Student: The target is a DUF4325 domain-containing protein from Clostridium, possibly just one domain of it: MKEVKVRDLIGSELKNEDAIILKGLIAENLQNKIVLDFEDTKTIPGTFFASLLTDLISTKTREYIASNVVVKNLSNESDFKRVLLGTSMC

The starting nanobody, numbered sequentially along its chain, is: QVQLVESGGGLVQPGGSLRLSCAASGSDFIFDLMGWYRQAPGEQRESVASMTASGIPDYADSVKGRFTISRDNAKNTVALQMNSLKPEDTAVYYCHAIRLSDYSGIIYWGQGTQVTVSS

All structures and binding outcomes here are computed rather than measured.

Does A53K+S54Y reduce the binder's predicted affinity?

Tutor: Yes, greatly. In the binder's CDR2, Ser54 hydrogen-bonds to the target's Glu28, which Ala53 only grazes. Larger side chains may crowd this spot, but the variant has no reliable pose to confirm that.

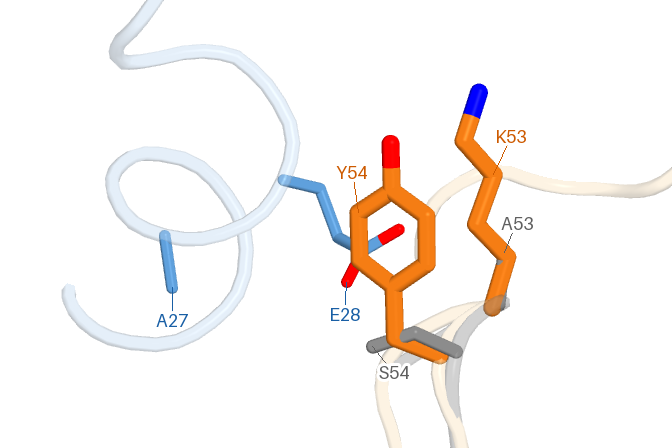
A53K+S54Y overlaid on the earlier pose near target Ala27 and Glu28, with old side chains gray, new ones orange and target residues blue. Each close-up shows one of several predicted models, with close polar atoms joined by dashes; the text goes by what most predictions agree on, which may be fewer bonds.

Student: Suppose I98Y+D102Y were present. Would the predicted binding be poorer?

Tutor: Yes, poorer. In CDR3, Ile98 rests against the target's Leu9 and Leu25, while Asp102 skims the target's N-terminus. Tyrosine may fit badly between those leucines, though the pose is too uncertain to tell.

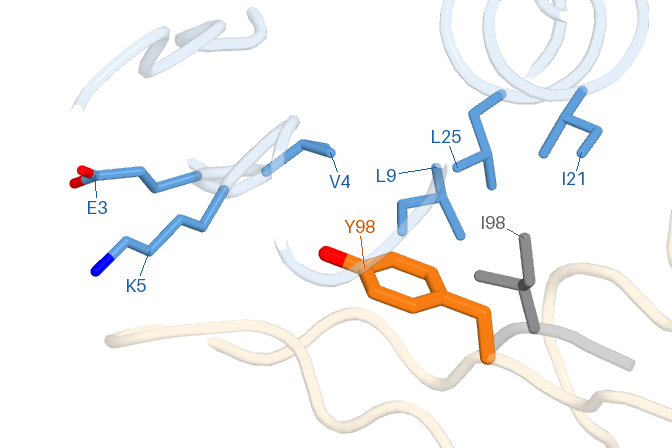
I98Y with target Leu9, Ile21 and Leu25.

Student: Rate D58Y+I107A: helps, hurts or neutral?

Tutor: It helps, in the prediction, and becomes the running best. CDR2's Asp58 touches the target's Ile20 and forms a salt bridge with its Lys23, but sits near its like-charged Asp55. Tyr58 instead lies along the target's Ile20, Lys23 and Gly24, plausibly gaining nonpolar contact and relieving repulsion. In CDR3, Ala107 still reaches target Leu9. Either substitution could be responsible.

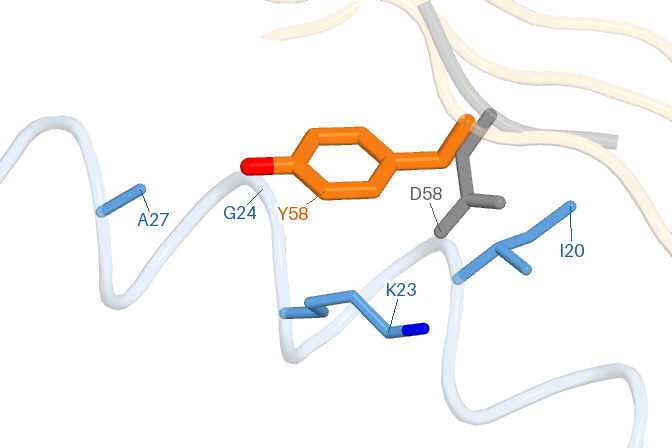
D58Y with target Ile20, Lys23 and Gly24.

Student: True or false: L100N+I106D would boost predicted affinity.

Tutor: False; it falls sharply. CDR3's Leu100 nestles against the target's Lys2, Val4 and Leu25. Asn100 hydrogen-bonds to Lys2 through its backbone but loses the other contacts, probably a poor trade. Binder position 106 only brushes target Leu9 either way.

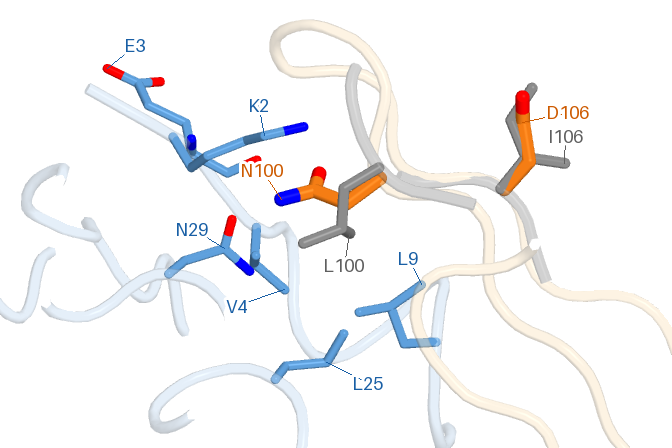
L100N+I106D with target Lys2, Val4, Leu9 and Leu25.

Student: Does S50F+A107Y reduce predicted affinity?

Tutor: Yes, by a lot. CDR2's Ser50 hydrogen-bonds to the backbone of target Ile20; Phe50 touches target Ile21 instead. Binder Tyr107 adds target Asp8 to its Leu9 contact. Yet framework Ser47 loses the target's Glu17 and Asp18, suggesting that the added bulk displaces neighbors.

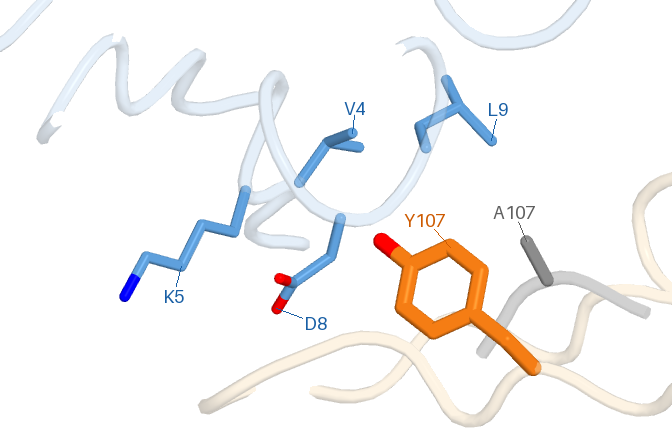
A107Y with target Asp8 and Leu9.

Student: Suppose we had A53D+G105R. Would the modelled binder be poorer?

Tutor: Yes, much poorer, and it docks differently. Binder Ala53 and CDR3's Gly105 lie near the target's Glu28 and Val4/Leu9, respectively. Now Asp53 grazes target Leu85, while Arg105 reaches the target's Lys33, Val69 and Val70. Charge repulsion from Glu28 or arginine's bulk might disfavor the original pose.

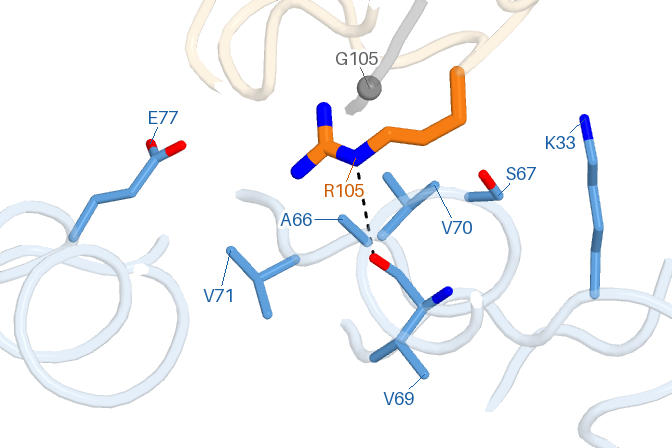
G105R with target Lys33, Val69 and Val70, the old binder overlaid on the new pose.

Student: Does L100I+G105S help, hurt or make no difference?

Tutor: It is predicted to be neutral, so the running best stands. Binder Ile100 keeps leucine's contacts with the target's Lys2, Val4 and Leu25. The small Ser105 touches target Leu9 and hydrogen-bonds to the backbone of target Lys5, without evident benefit.

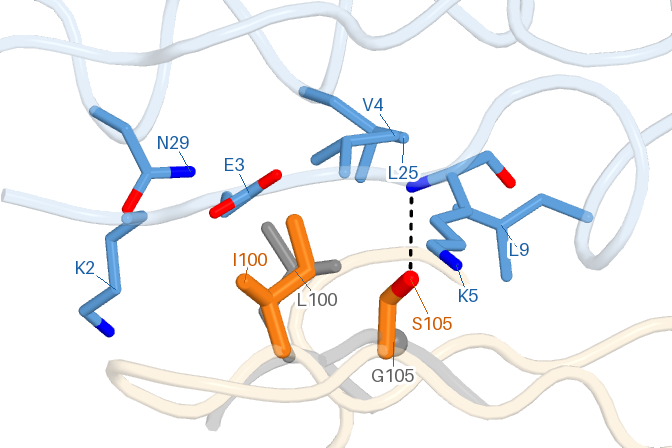
L100I+G105S with target Lys2, Val4, Lys5, Leu9 and Leu25.

Student: True or false: T52R+S101D would raise predicted affinity.

Tutor: False; it drops steeply, with no dependable pose. CDR2's Thr52 sits against the target's Gly24 and hydrogen-bonds to its Glu28, a space perhaps too tight for arginine. CDR3's Ser101 hardly meets target Lys2, and its substitution's role is unclear.

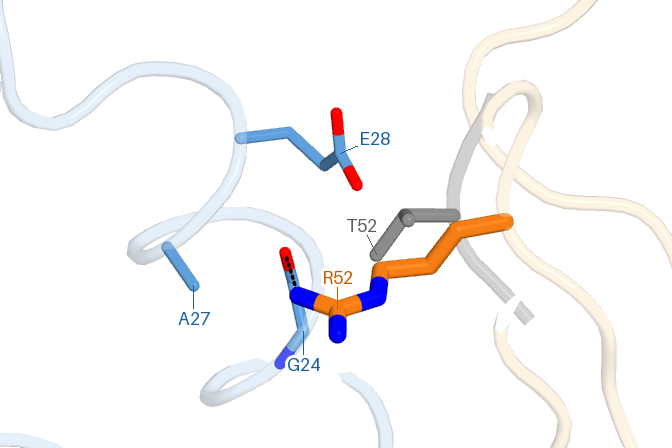
T52R with target Gly24, Ala27 and Glu28.

Student: Does S50T+I56T lower predicted affinity?

Tutor: No, it raises it, and both substitutions join the running best. Binder Thr50 trades serine's backbone hydrogen bond for contact with the target's Ile20 and Ile21. An extra methyl plausibly suits this greasy patch where phenylalanine is too large. CDR2's Ile56 only grazes target Glu28, and Thr56 makes no lasting contact, though it may still contribute.

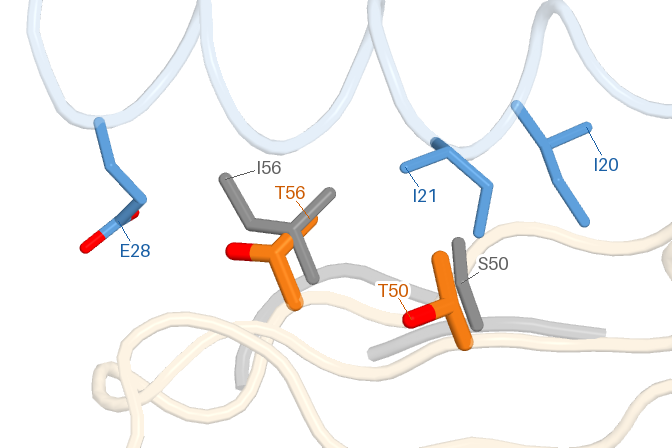
S50T+I56T with target Ile20, Ile21 and Glu28.

Student: Suppose L33Q+D102Q were present. Would predicted binding suffer?

Tutor: No, it improves, giving a new running best. CDR1's Leu33 leans on the target's Ile21, Gly24 and Leu25. Gln33 keeps Leu25 and hydrogen-bonds to Ile21's backbone, apparently combining reach with a polar tip. Binder position 102 pairs backbone to backbone with target Glu3 either way, but glutamine removes a negative charge near that glutamate. Both may help.

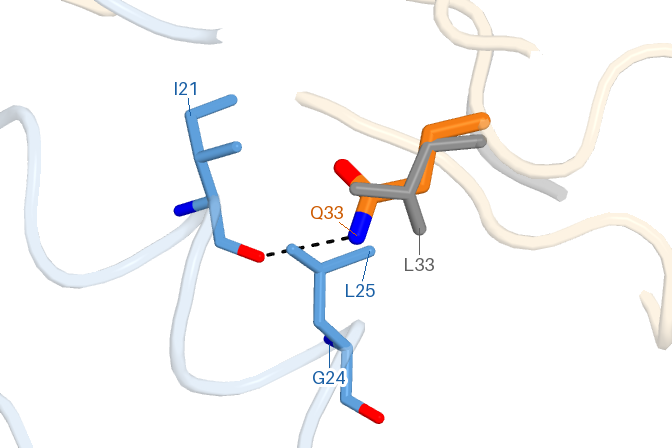
L33Q with target Ile21, Gly24 and Leu25.

Student: Rate Q33N+G105F: helps, hurts or neutral?

Tutor: It hurts badly in the prediction, and no pose is trustworthy. Binder Asn33 may be too short for glutamine's bond to target Ile21, and Phe105 may crowd the target's Val4, Asp8 and Leu9, which glycine only skims.

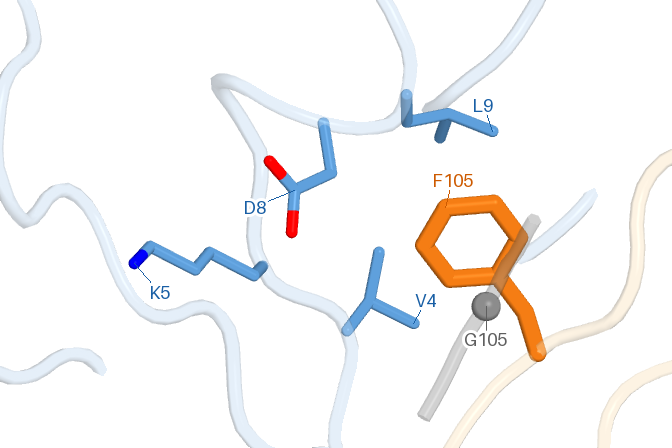
G105F with target Val4, Asp8 and Leu9.

Student: True or false: Q33V+G105M would boost computed affinity.

Tutor: False; it goes far down. Binder Val33 touches the target's Gly24 and Leu25 but loses the bond to its Ile21. Met105 presses against the target's Val4, Asp8 and Leu9, while framework Gln44 and Arg45 lose their backbone bonds to the target's Glu13 and Ile10. The new contacts may come at the cost of shifting the binder.

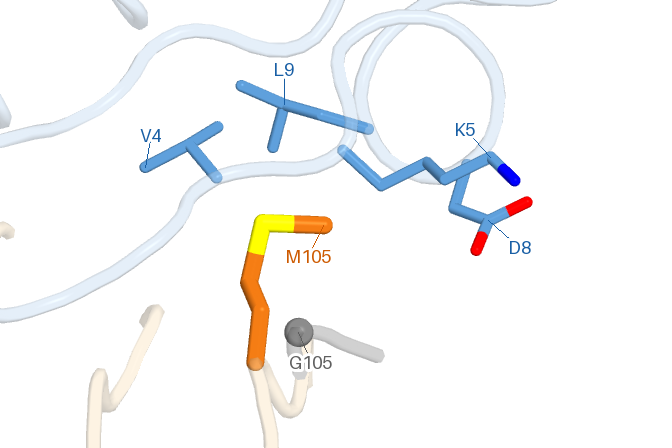
G105M with target Val4, Asp8 and Leu9.

Student: Does S54T+G105Y reduce predicted affinity?

Tutor: Yes, severely. Binder Thr54 loses serine's hydrogen bond to target Glu28. Tyr105 reaches the target's Val4, Leu9, Leu25 and Asn29, but binder Leu100 loses its contact with Leu9. Bulk at 105 again looks costly, although it is never tested alone.

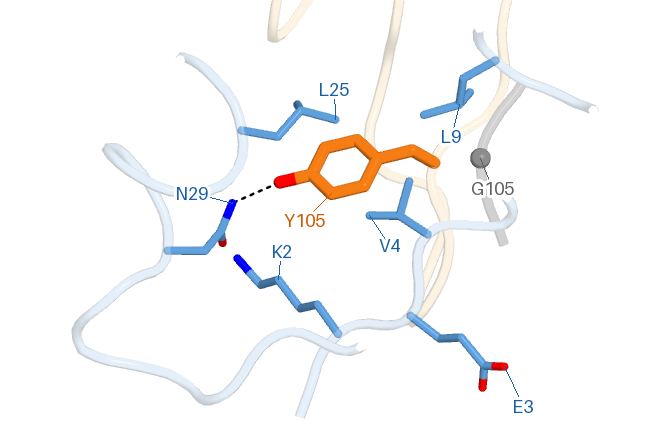
G105Y with target Val4, Leu9, Leu25 and Asn29.

Student: Suppose we had S104E+I106W. Would the modelled binder be poorer?

Tutor: No, about as good, and the running best stays. Before and after, CDR3 position 104 only skirts the target's Glu3 and Val4, and 106 its Leu9, which may explain the tolerance.

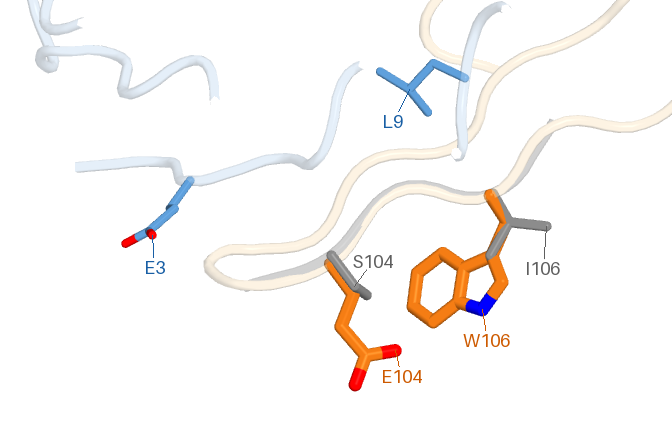
S104E+I106W with target Glu3 and Leu9.

Student: How does T52R+I106E rate?

Tutor: It hurts predicted binding greatly. Binder Arg52 replaces threonine's hydrogen bond with a salt bridge to target Glu28, but binder Tyr58 loses target Ile20, consistent with crowding. Glu106 remains at the fringe of target Leu9, yet could share the blame.

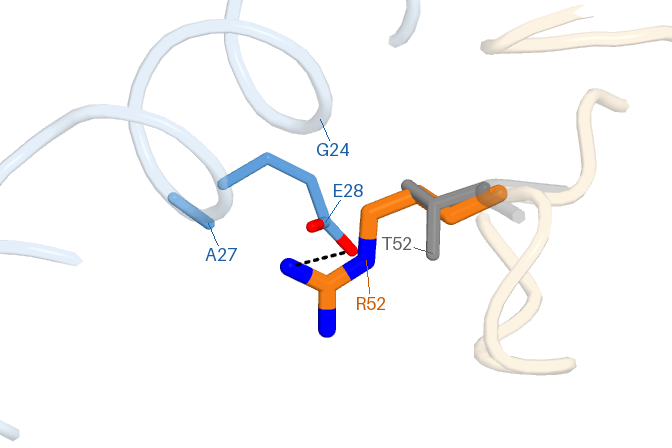
T52R with target Gly24, Ala27 and Glu28.

Student: True or false: Y103E+I106L would increase predicted affinity.

Tutor: False; it decreases. These CDR3 positions keep only glancing contact with the target's Glu3 and Leu9, while binder Leu100 loses Leu9. Glu103 might repel Glu3, but the contacts offer no clear explanation.

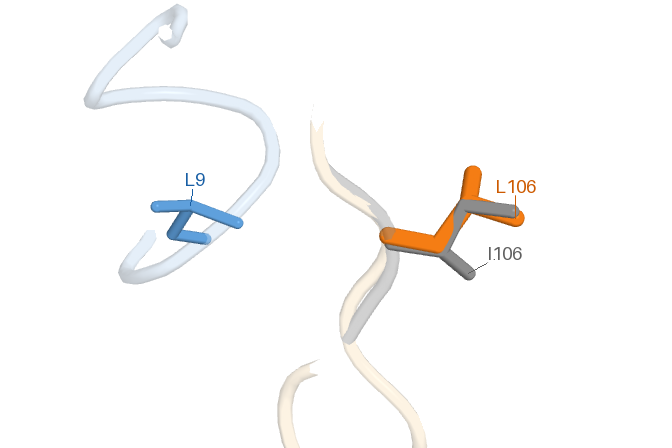
I106L with target Leu9.

Student: Does Q33Y+T52Y weaken predicted binding?

Tutor: Yes, markedly. Binder Tyr33 hydrogen-bonds to the target's backbone at Leu25 rather than Ile21. Tyr52 bonds to the backbone of the target's Ile20, Ile21 and Gly24, but loses threonine's bond to its Glu28. Framework Gln44 and Arg45 lose their bonds to the target's backbone, so the rings may pry the binder out of position.

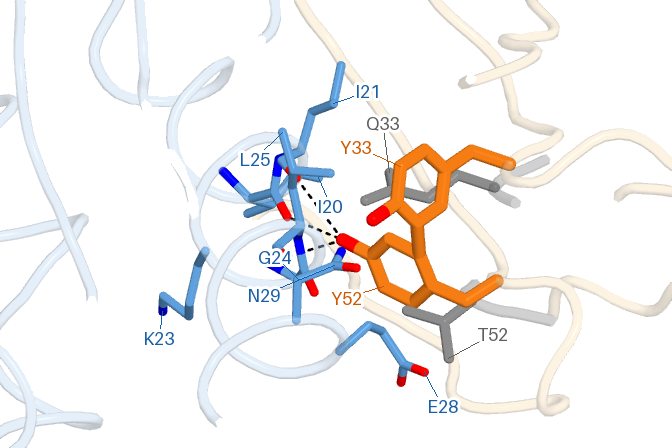
Q33Y+T52Y with target Ile20, Ile21, Gly24, Leu25 and Glu28.

Student: Suppose Y58N+I106T were present. Would predicted binding be poorer?

Tutor: Yes, far poorer. Binder Asn58 keeps the target's Ile20 but loses its Lys23 and Gly24, supporting the value of the ring's broad surface. Thr106, like isoleucine, scarcely meets target Leu9, though an effect there cannot be excluded.

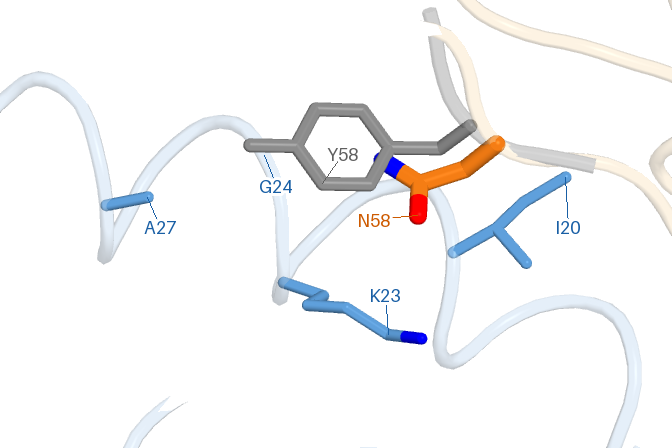
Y58N with target Ile20, Lys23 and Gly24.

Student: Which design is best overall?

Tutor: The one carrying L33Q+S50T+I56T+D58Y+D102Q+I107A, predicted to bind far better than the start, with a confidently modelled interface: QVQLVESGGGLVQPGGSLRLSCAASGSDFIFDQMGWYRQAPGEQRESVATMTASGTPYYADSVKGRFTISRDNAKNTVALQMNSLKPEDTAVYYCHAIRLSQYSGIAYWGQGTQVTVSS

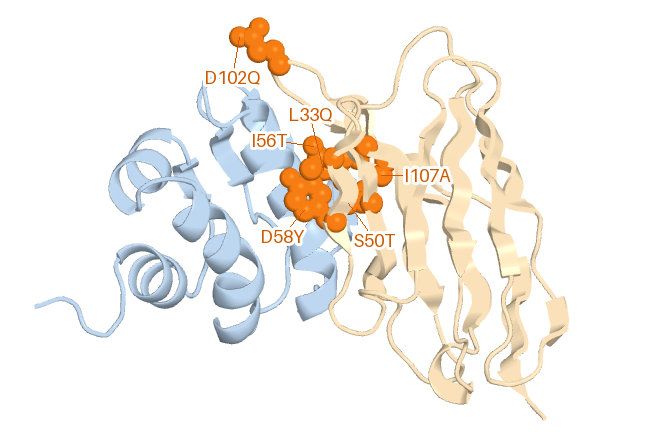
The final complex, target pale blue and binder pale orange, with side chains that differ from the start as orange spheres.

Student: What does this target want from a binder?

Tutor: Since substitutions come in pairs, individual preferences are inferred. Along the target's helix from Ile20 to Glu28, the predictions favor an aromatic ring at binder position 58, glutamine at 33, and small hydroxyl-bearing residues: Thr50, Thr52 and Ser54, the latter pair bonding to Glu28. Around the target's Leu9 and Leu25, they favor aliphatic side chains: Ile98, leucine or isoleucine at 100, and a compact Ala107. Binder Gln102 pairs with the backbone of target Glu3, while framework residues 44 to 47 hold the target's stretch from Ile10 to Ile21.

They disfavor bulk at binder positions 50, 52 and 105, a polar residue at 100, and probably acidic or small polar residues at 106. Added hydrogen bonds or salt bridges do not rescue variants that disturb the surrounding fit.